# Editing a nanobody against a DUF3168 domain-containing protein

Target, a DUF3168 domain-containing protein: MMKSPQQELYDYVFLQSMKKGYDTYDHLPMASENVGYPFVTLENMNLVPITTKTSIGAEINLTVNVWGNQDQRLVIDTMASSLLMIASSGFKTADYRYRGRMTGSDYQIIQDTSVPDTVLNHAVVNLKFNLV

Starting nanobody, numbered sequentially rather than by an antibody scheme: EVKLVESGGGLVQPGGSLRLSCAASGFAFSGKIMGWYRQTPGKQRDLVADIAYNGRALYGDSVKGRFTISRDNTKNTVYLQMNSLKPEDTAVYYCARKFLEDYGTKYYWGQGTQVTVSS

Computed backbone of the complex, before any changes:
Amino acid sequence: MMKSPQQELYDYVFLQSMKKGYDTYDHLPMASENVGYPFVTLENMNLVPITTKTSIGAEINLTVNVWGNQDQRLVIDTMASSLLMIASSGFKTADYRYRGRMTGSDYQIIQDTSVPDTVLNHAVVNLKFNLV
Amino acid sequence: EVKLVESGGGLVQPGGSLRLSCAASGFAFSGKIMGWYRQTPGKQRDLVADIAYNGRALYGDSVKGRFTISRDNTKNTVYLQMNSLKPEDTAVYYCARKFLEDYGTKYYWGQGTQVTVSS
Repeated sequence: MMKSPQQELYDYVFLQSMKKGYDTYDHLPMASENVGYPFVTLENMNLVPITTKTSIGAEINLTVNVWGNQDQRLVIDTMASSLLMIASSGFKTADYRYRGRMTGSDYQIIQDTSVPDTVLNHAVVNLKFNLV
Repeated sequence: EVKLVESGGGLVQPGGSLRLSCAASGFAFSGKIMGWYRQTPGKQRDLVADIAYNGRALYGDSVKGRFTISRDNTKNTVYLQMNSLKPEDTAVYYCARKFLEDYGTKYYWGQGTQVTVSS
């Protein structure tokens, strides 16, 4: 079965994160899993539906999350910057071709208190691509 | 103490197959990216394959379609199935755990296991 353009893009970005050496998850690990920082999450539930026009082109937006402890702000800034650069190139997957949109992509680092008794550095990386 | 122990290397004729194993201990194996690398004398270690916690894999171009990386998280073991072996696959094969330190990727390495494909 042929995967959707957004699923193949998701898989590609997941593999790029792995290639960079980042521990990468398709969900936010539970606290009971005791995964170490830093790590990257690509959440399946957060994929934005593809806006399809009357042509074969489409825009795909993907959010990549980088998590670090309070002492790792510089490390996660480096990780986020590296992940942002995925949107600086064109590439193909098994069934589709993509072009990154740097002008539509960005990242920001925020403090996150969603984990009890812990202050985390959380980078939100917004990647934009065109289906070619 | 992180420990990675490779096994399964040996001498094989071209077109043959080998299965490498890497027993891991000293870290939370099931959540970590594991990999196989190889090195010929005088050259840098090259990526053969990486595998994520859930089995997603990345392969080097020269082995794609011939090699398969897999893992058993209940046994803390990573495998490399090598098929259609060629003389250029001759190398020492290393199991690896990648991790980040500051700005650089760092590695824990195993001792390596020799694979020799006779021409």

All structures here were computed, and every effect on binding is a prediction rather than a measurement.

## Round 1: R56H

The binder's Arg56, in CDR2, formed a salt bridge with target Asp11 and lay against Tyr10 and Phe14. In prediction, the R56H variant looked like a far worse binder than the starting design, which remained the working design. The variant could not be placed reliably on the target. Histidine, shorter and mostly uncharged, probably could not maintain the link to Asp11.

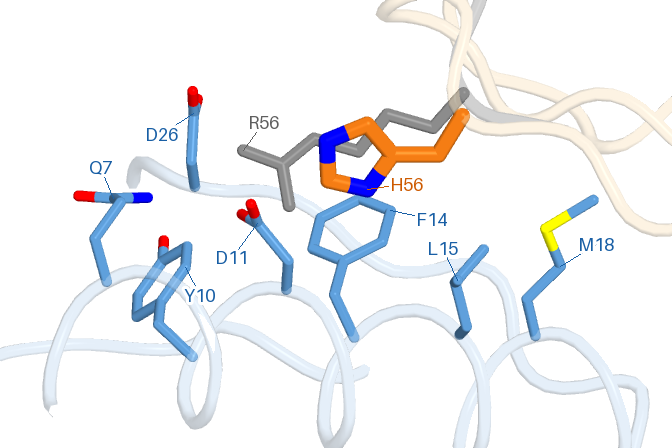
R56H near target Tyr10, Asp11 and Phe14, with the old side chain gray, the new one orange and target residues blue. In every panel, a dashed line is a polar contact in that particular model; only those that persist from model to model count as bonds in the text.

## Round 2: G104E

The binder's Gly104, in CDR3, had no consistent contact with the target. G104E was predicted to make binding stronger and was carried forward. Glu104 made no lasting contact either, but elsewhere binder Ile33 reached target Gly21, binder Tyr103 met target Val75, and binder Lys98 hydrogen-bonded to the target's Lys19 backbone. Replacing a flexible glycine may have steadied the loop.

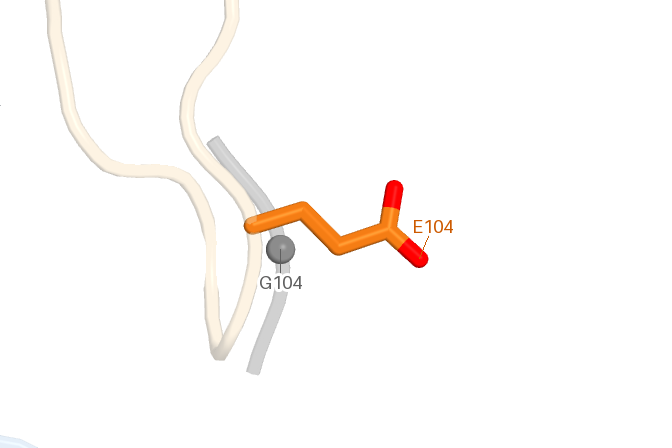
G104E, with no target residue near enough to be drawn.

## Round 3: D50N and R56E

In the binder's CDR2, Asp50 grazed target Met18, while Arg56 paired with target Asp11 and rested on Phe14. Applied to the working design, D50N and R56E strongly disfavored predicted binding and were dropped. No dependable bound structure emerged. Glutamate probably repelled Asp11, although the effects of the two edits were not separated.

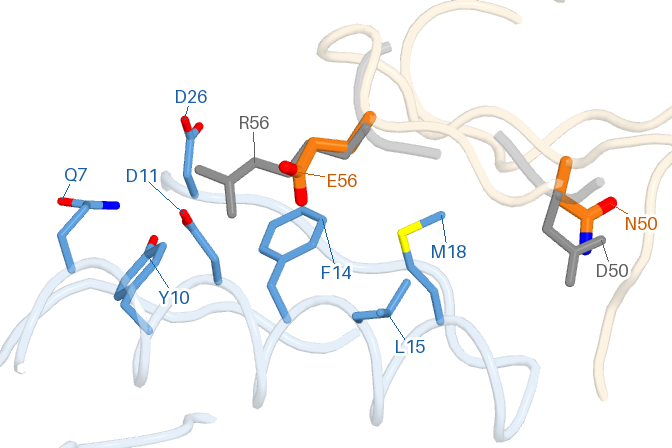
D50N and R56E with target Asp11, Phe14 and Met18.

## Round 4: Y53F and R56K

The binder's Tyr53, in CDR2, lay against target Thr24, Tyr25 and His27 and hydrogen-bonded to Asp26 and His27. Binder Arg56 engaged target Asp11 and Phe14. Carrying Y53F and R56K, the binder was predicted to bind worse than the working design, and neither edit was kept.

Phe53 preserved the packing but, lacking a hydroxyl, lost the hydrogen bonds. Lys56 retained the salt bridge and Phe14 contact and added target Leu15. Either the missing hydroxyl or lysine's different bonding geometry could have been responsible.

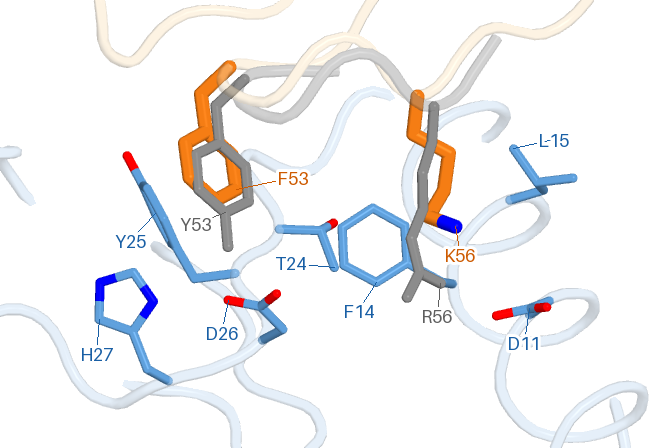
Y53F and R56K with target Asp11, Phe14, Tyr25, Asp26 and His27.

## Round 5: R56Y

R56Y put a neutral aromatic in place of the binder arginine that touched target Asp11 and Phe14. The modelled variant looked like neither a better nor a worse binder than the working design, so arginine stayed. Tyr56 hydrogen-bonded to Asp11 and nestled against it, Phe14 and target Leu15. A polar bond with broader packing apparently could stand in for the salt bridge.

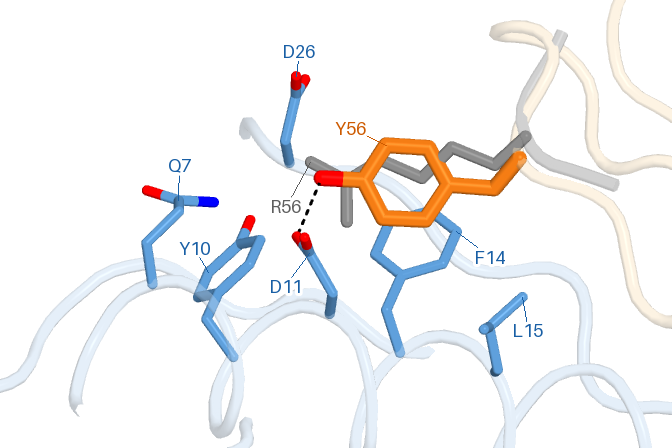
R56Y beside target Asp11, Phe14 and Leu15.

## Round 6: R56W

R56W placed a larger ring at the same binder position, where arginine met target Asp11 and Phe14. The edit was expected to render binding weaker and was set aside. Trp56 spread over target Tyr10, Asp11, Phe14 and Leu15 without a polar bond, and binder Ala52 lost touch with Phe14. Extra surface seemingly did not compensate for losing the bond to Asp11.

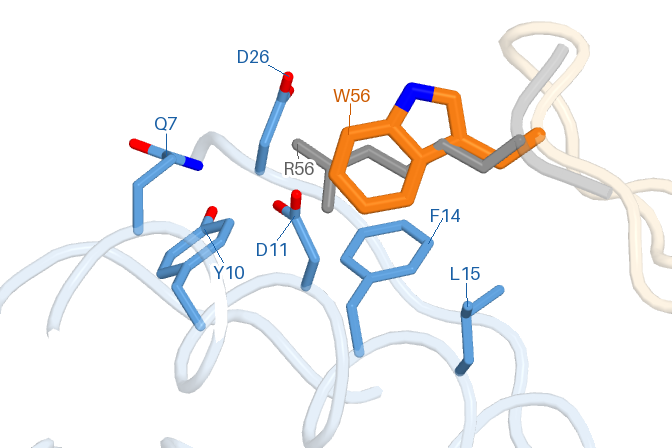
R56W beside target Tyr10, Asp11, Phe14 and Leu15.

## Round 7: Y53Q and Y103F

Binder Tyr53 packed and hydrogen-bonded along the target loop from Thr24 to His27, while Tyr103, in CDR3, touched target Leu74, Val75 and Thr78. Together, Y53Q and Y103F were about neutral for predicted binding and were not adopted.

Phe103 kept the same neighbors, suggesting that this packing needed no hydroxyl. Gln53 touched only target Tyr25, and the links from binder Ile33 to target Gly21 and binder Lys98 to target Lyѕ19 disappeared. The contacts did not explain why these losses cost so little.

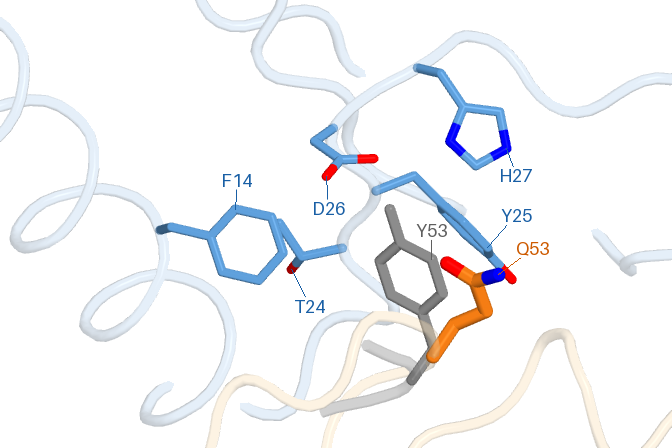
Y53Q with target Thr24, Tyr25, Asp26 and His27.

## Round 8: F99V

The binder's Phe99, in CDR3, only brushed target Gly21. With F99V, the binder was computed to bind worse than the working design, so phenylalanine stayed. Val99 made the same marginal contact, leaving the decline unexplained at the interface. The ring may have supported the shape of CDR3.

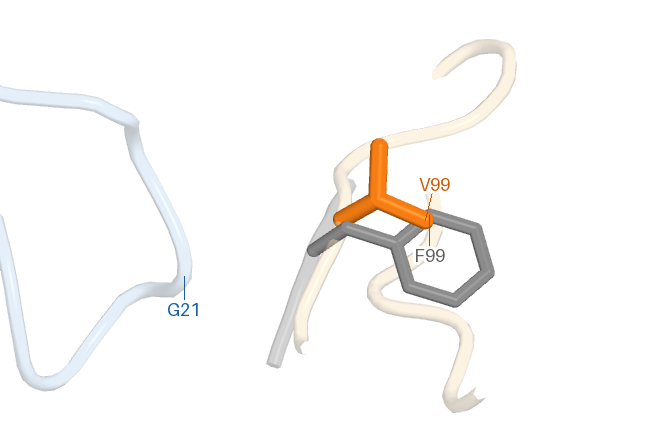
F99V near target Gly21.

## Round 9: R56I

R56I exchanged the binder arginine facing target Asp11 and Phe14 for a branched hydrocarbon. In the models, this variant looked like a worse binder than the working design, and it was discarded. Ile56 touched target Phe14 and Leu15 but offered nothing to Asp11. As with tryptophan, packing alone appeared insufficient.

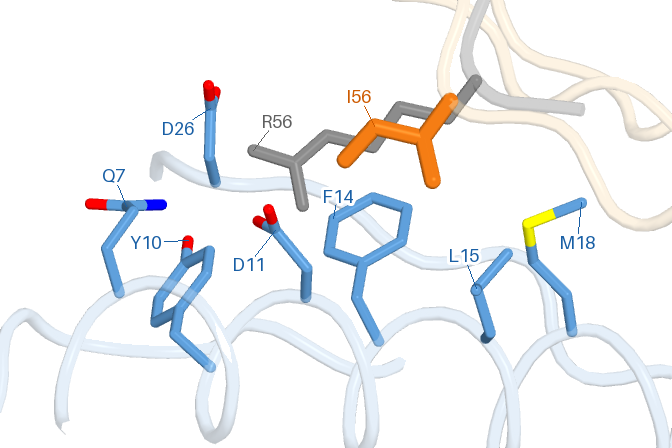
R56I among target Asp11, Phe14 and Leu15.

## Round 10: L100F and Y103G

In the binder's CDR3, Leu100 sat against target Tyr22 and Met79, and Tyr103 against target Leu74, Val75 and Thr78. L100F with Y103G was predicted to make the binder far more potent at binding, and both edits entered the working design.

Phe100 kept leucine's partners, reached Val75 and formed a backbone-to-backbone hydrogen bond with target Gly21. Gly103 had no persistent contact, while binder Lys98 gained packing against target Lys19. The larger ring may have filled the hydrophobic patch better, with glycine making room or letting the loop settle, but neither edit was tested alone.

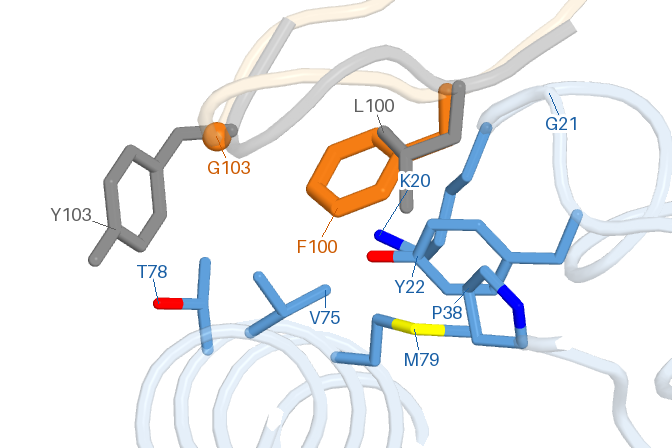
L100F and Y103G with target Gly21, Tyr22, Val75 and Met79.

## Round 11: F99H

In the revised CDR3, binder Phe99 still only skimmed target Gly21. Applied to the working design, F99H disfavored computed binding and was left out. His99 was just as peripheral, so the contacts gave no explanation. Since valine had also fared worse, a large nonpolar ring here may have helped organize the binder itself.

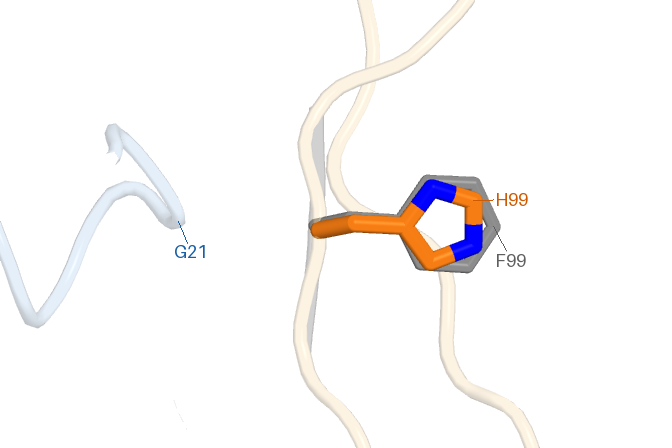
F99H near target Gly21.

## Round 12: I33W and R56D

Binder Ile33, in CDR1, fitted against target Met18, Gly21 and Tyr22. Binder Arg56 now formed salt bridges with target Asp11 and Asp26 and still touched Phe14. Carrying I33W and R56D, the binder was predicted to bind far worse, and the pair was rejected. Its position on the target was too uncertain to assign contacts. Aspartate may have been repelled by the acidic site, tryptophan may have been too bulky, or both.

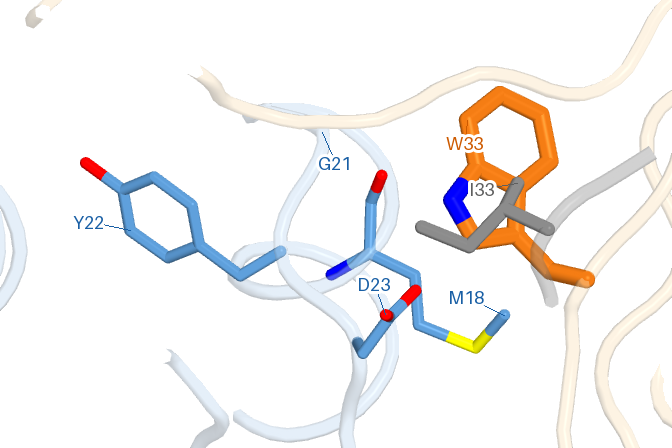
I33W with target Met18, Gly21, Tyr22 and Asp23.

## Round 13: Y53V and F100I

Binder Tyr53 contacted target Phe14, Thr24, Tyr25 and His27 and bonded to the Asp26 backbone. Binder Phe100 covered target Tyr22, Val75 and Met79, with its backbone bonded to Gly21. The variant with Y53V and F100I looked like a far worse binder in prediction and was dropped. Modelling found no convincing bound arrangement. Smaller, beta-branched side chains plausibly failed to cover what the rings had, though each edit's share was unknown.

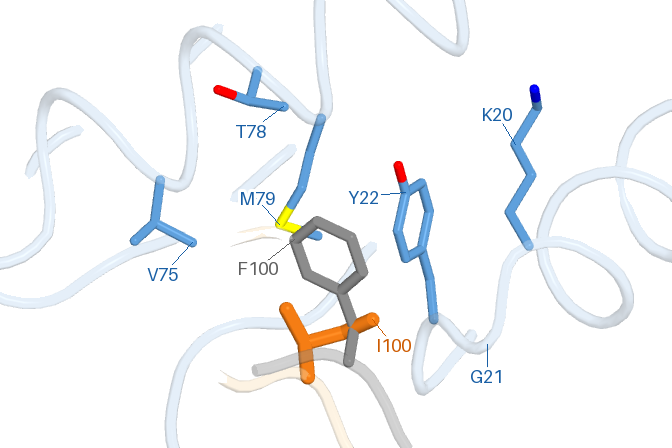
F100I with target Gly21, Tyr22, Val75 and Met79.

## Round 14: Y53W and F100M

These edits replaced the same binder rings, Tyr53 along the target's Thr24 to His27 loop and Phe100 on the patch around target Tyr22. Y53W with F100M was expected to render binding much weaker, so the working design stood.

Trp53 touched target Tyr25 and His27 but left Phe14, and it bonded to the backbone of Thr24 instead of Asp26. Met100 retained target Tyr22, Val75 and Met79 but lost the Gly21 backbone bond. Either replacement may have disturbed a fit that depended on shape as well as hydrophobicity.

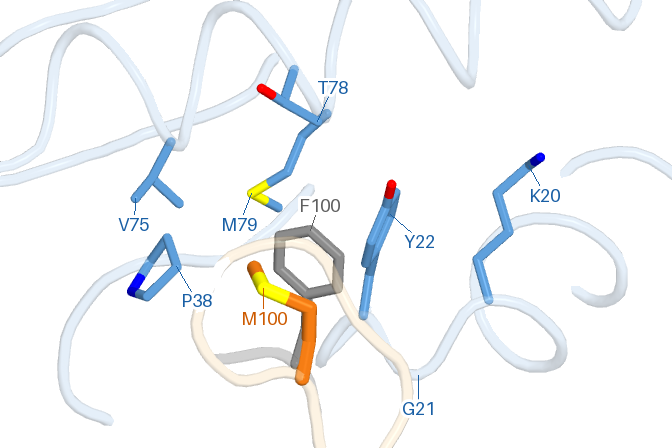
F100M with target Gly21, Tyr22, Val75 and Met79.

## Round 15: G31D

The binder's Gly31, in CDR1, hydrogen-bonded through its backbone to target Tyr25. G31D was roughly binding-neutral in the models and was not carried forward. Asp31 kept that bond and leaned against target Tyr25 and Val35, while binder Asp50 gained packing with target Met18. The cost of partly burying a charge may have offset the added contact.

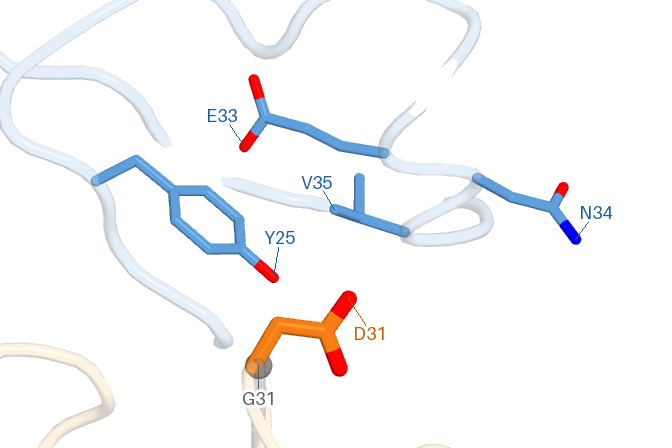
G31D near target Tyr25 and Val35.

## Round 16: T105F

Binder Thr105, in CDR3, rested against target Lys20 and hydrogen-bonded to its backbone. With T105F, the binder was predicted to bind far worse than the working design, and threonine was retained.

Phe105 still touched Lys20, without the hydrogen bond. Binder Phe100 gained target Thr78 but lost its bond to Gly21, and binder Lys98 no longer packed against target Lys19. Swapping a small hydroxyl-bearing residue for a bulky ring probably shifted CDR3 along this stretch of the target.

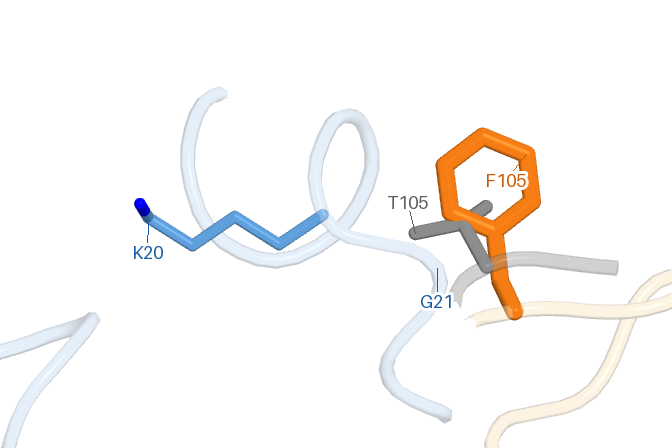
T105F beside target Lys20 and Gly21.

## Round 17: A52S and K98R

Binder Ala52, in CDR2, sat against target Phe14 and Met18. Lys98, in CDR3, touched target Lys19 and Gly21 and bonded to the Lys19 backbone. The modelled variant with A52S and K98R looked like a much worse binder and was discarded.

Ser52 kept only Met18, while Arg98 preserved lysine's contacts and added a bond to the Met18 backbone. Binder Ile33 lost target Gly21 and Tyr22, and binder Phe100 lost its Gly21 bond while gaining target Thr78. The new hydrogen bond may have come at the expense of the surrounding fit.

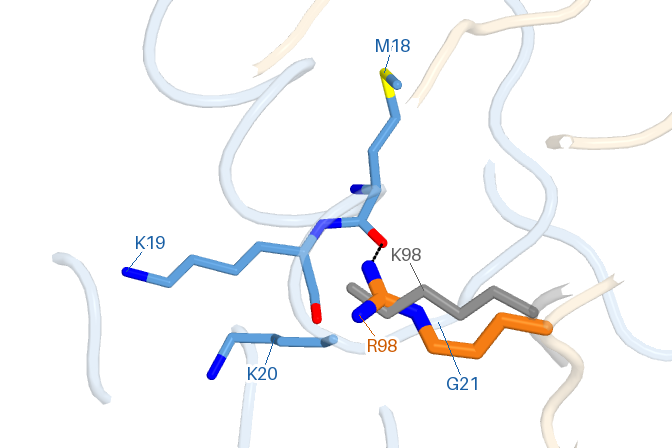
K98R with target Met18, Lys19, Lys20 and Gly21.

## Round 18: A52S

A52S alone added a hydroxyl to the binder alanine lying against target Phe14 and Met18. It was predicted to leave binding about equally strong, and alanine stayed. Ser52 this time touched only Phe14, and its small size probably made it tolerable. This suggested that the previous round's loss came from K98R, alone or in combination with serine.

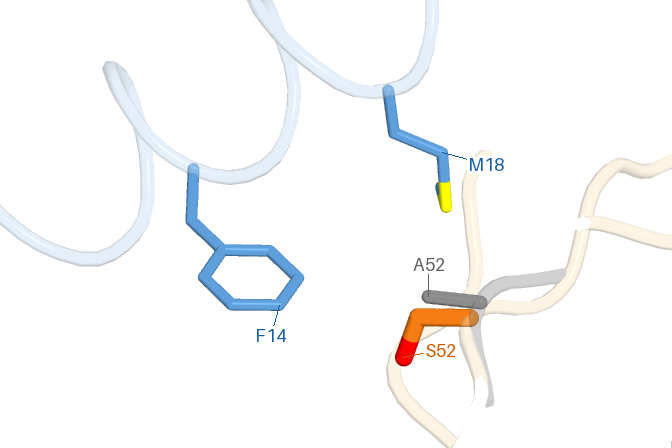
A52S beside target Phe14 and Met18.

## The final design and what the target favors

The best design was the one from round 10, carrying L100F, Y103G and G104E. It was predicted to bind far better than the start, with moderate confidence in the modelled interface.

Final sequence: EVKLVESGGGLVQPGGSLRLSCAASGFAFSGKIMGWYRQTPGKQRDLVADIAYNGRALYGDSVKGRFTISRDNTKNTVYLQMNSLKPEDTAVYYCARKFFEDGETKYYWGQGTQVTVSS

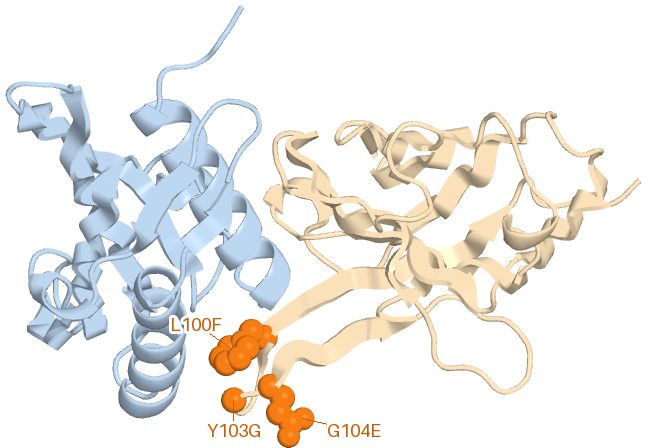
The whole final complex, with the target pale blue, the binder pale orange and side chains that differ from the start as orange spheres.

In CDR3, the predictions favored phenylalanine at 100 on target Tyr22, Val75 and Met79, introduced together with glycine at 103. Glutamate at 104 seemed to help indirectly. Binder Lys98, Phe100 and Thr105 hydrogen-bonded along the target backbone from Lys19 to Gly21, and variants that lost the Gly21 bond fared far worse. Binder Phe99 was preferred over valine or histidine despite its minimal contact.

In CDR2, the models favored a side chain at 56 that could bond to target Asp11 while covering Phe14, as arginine and tyrosine did. Position 52 accepted alanine or serine. Tyrosine at 53 supplied packing and hydrogen bonding along target Thr24 to His27, although it was never edited alone and glutamine was tolerated in one pair. In CDR1, the final model placed hydrophobic Ile33 on target Met18, Gly21 and Tyr22, and positively charged Lys32 against target Asp23.

The predictions argued against histidine or packing-only side chains at 56 and a bulky ring at 105. Less directly, paired edits cautioned against acids at 56, tryptophan at 33, arginine at 98, and replacing the rings at 53 and 100 together.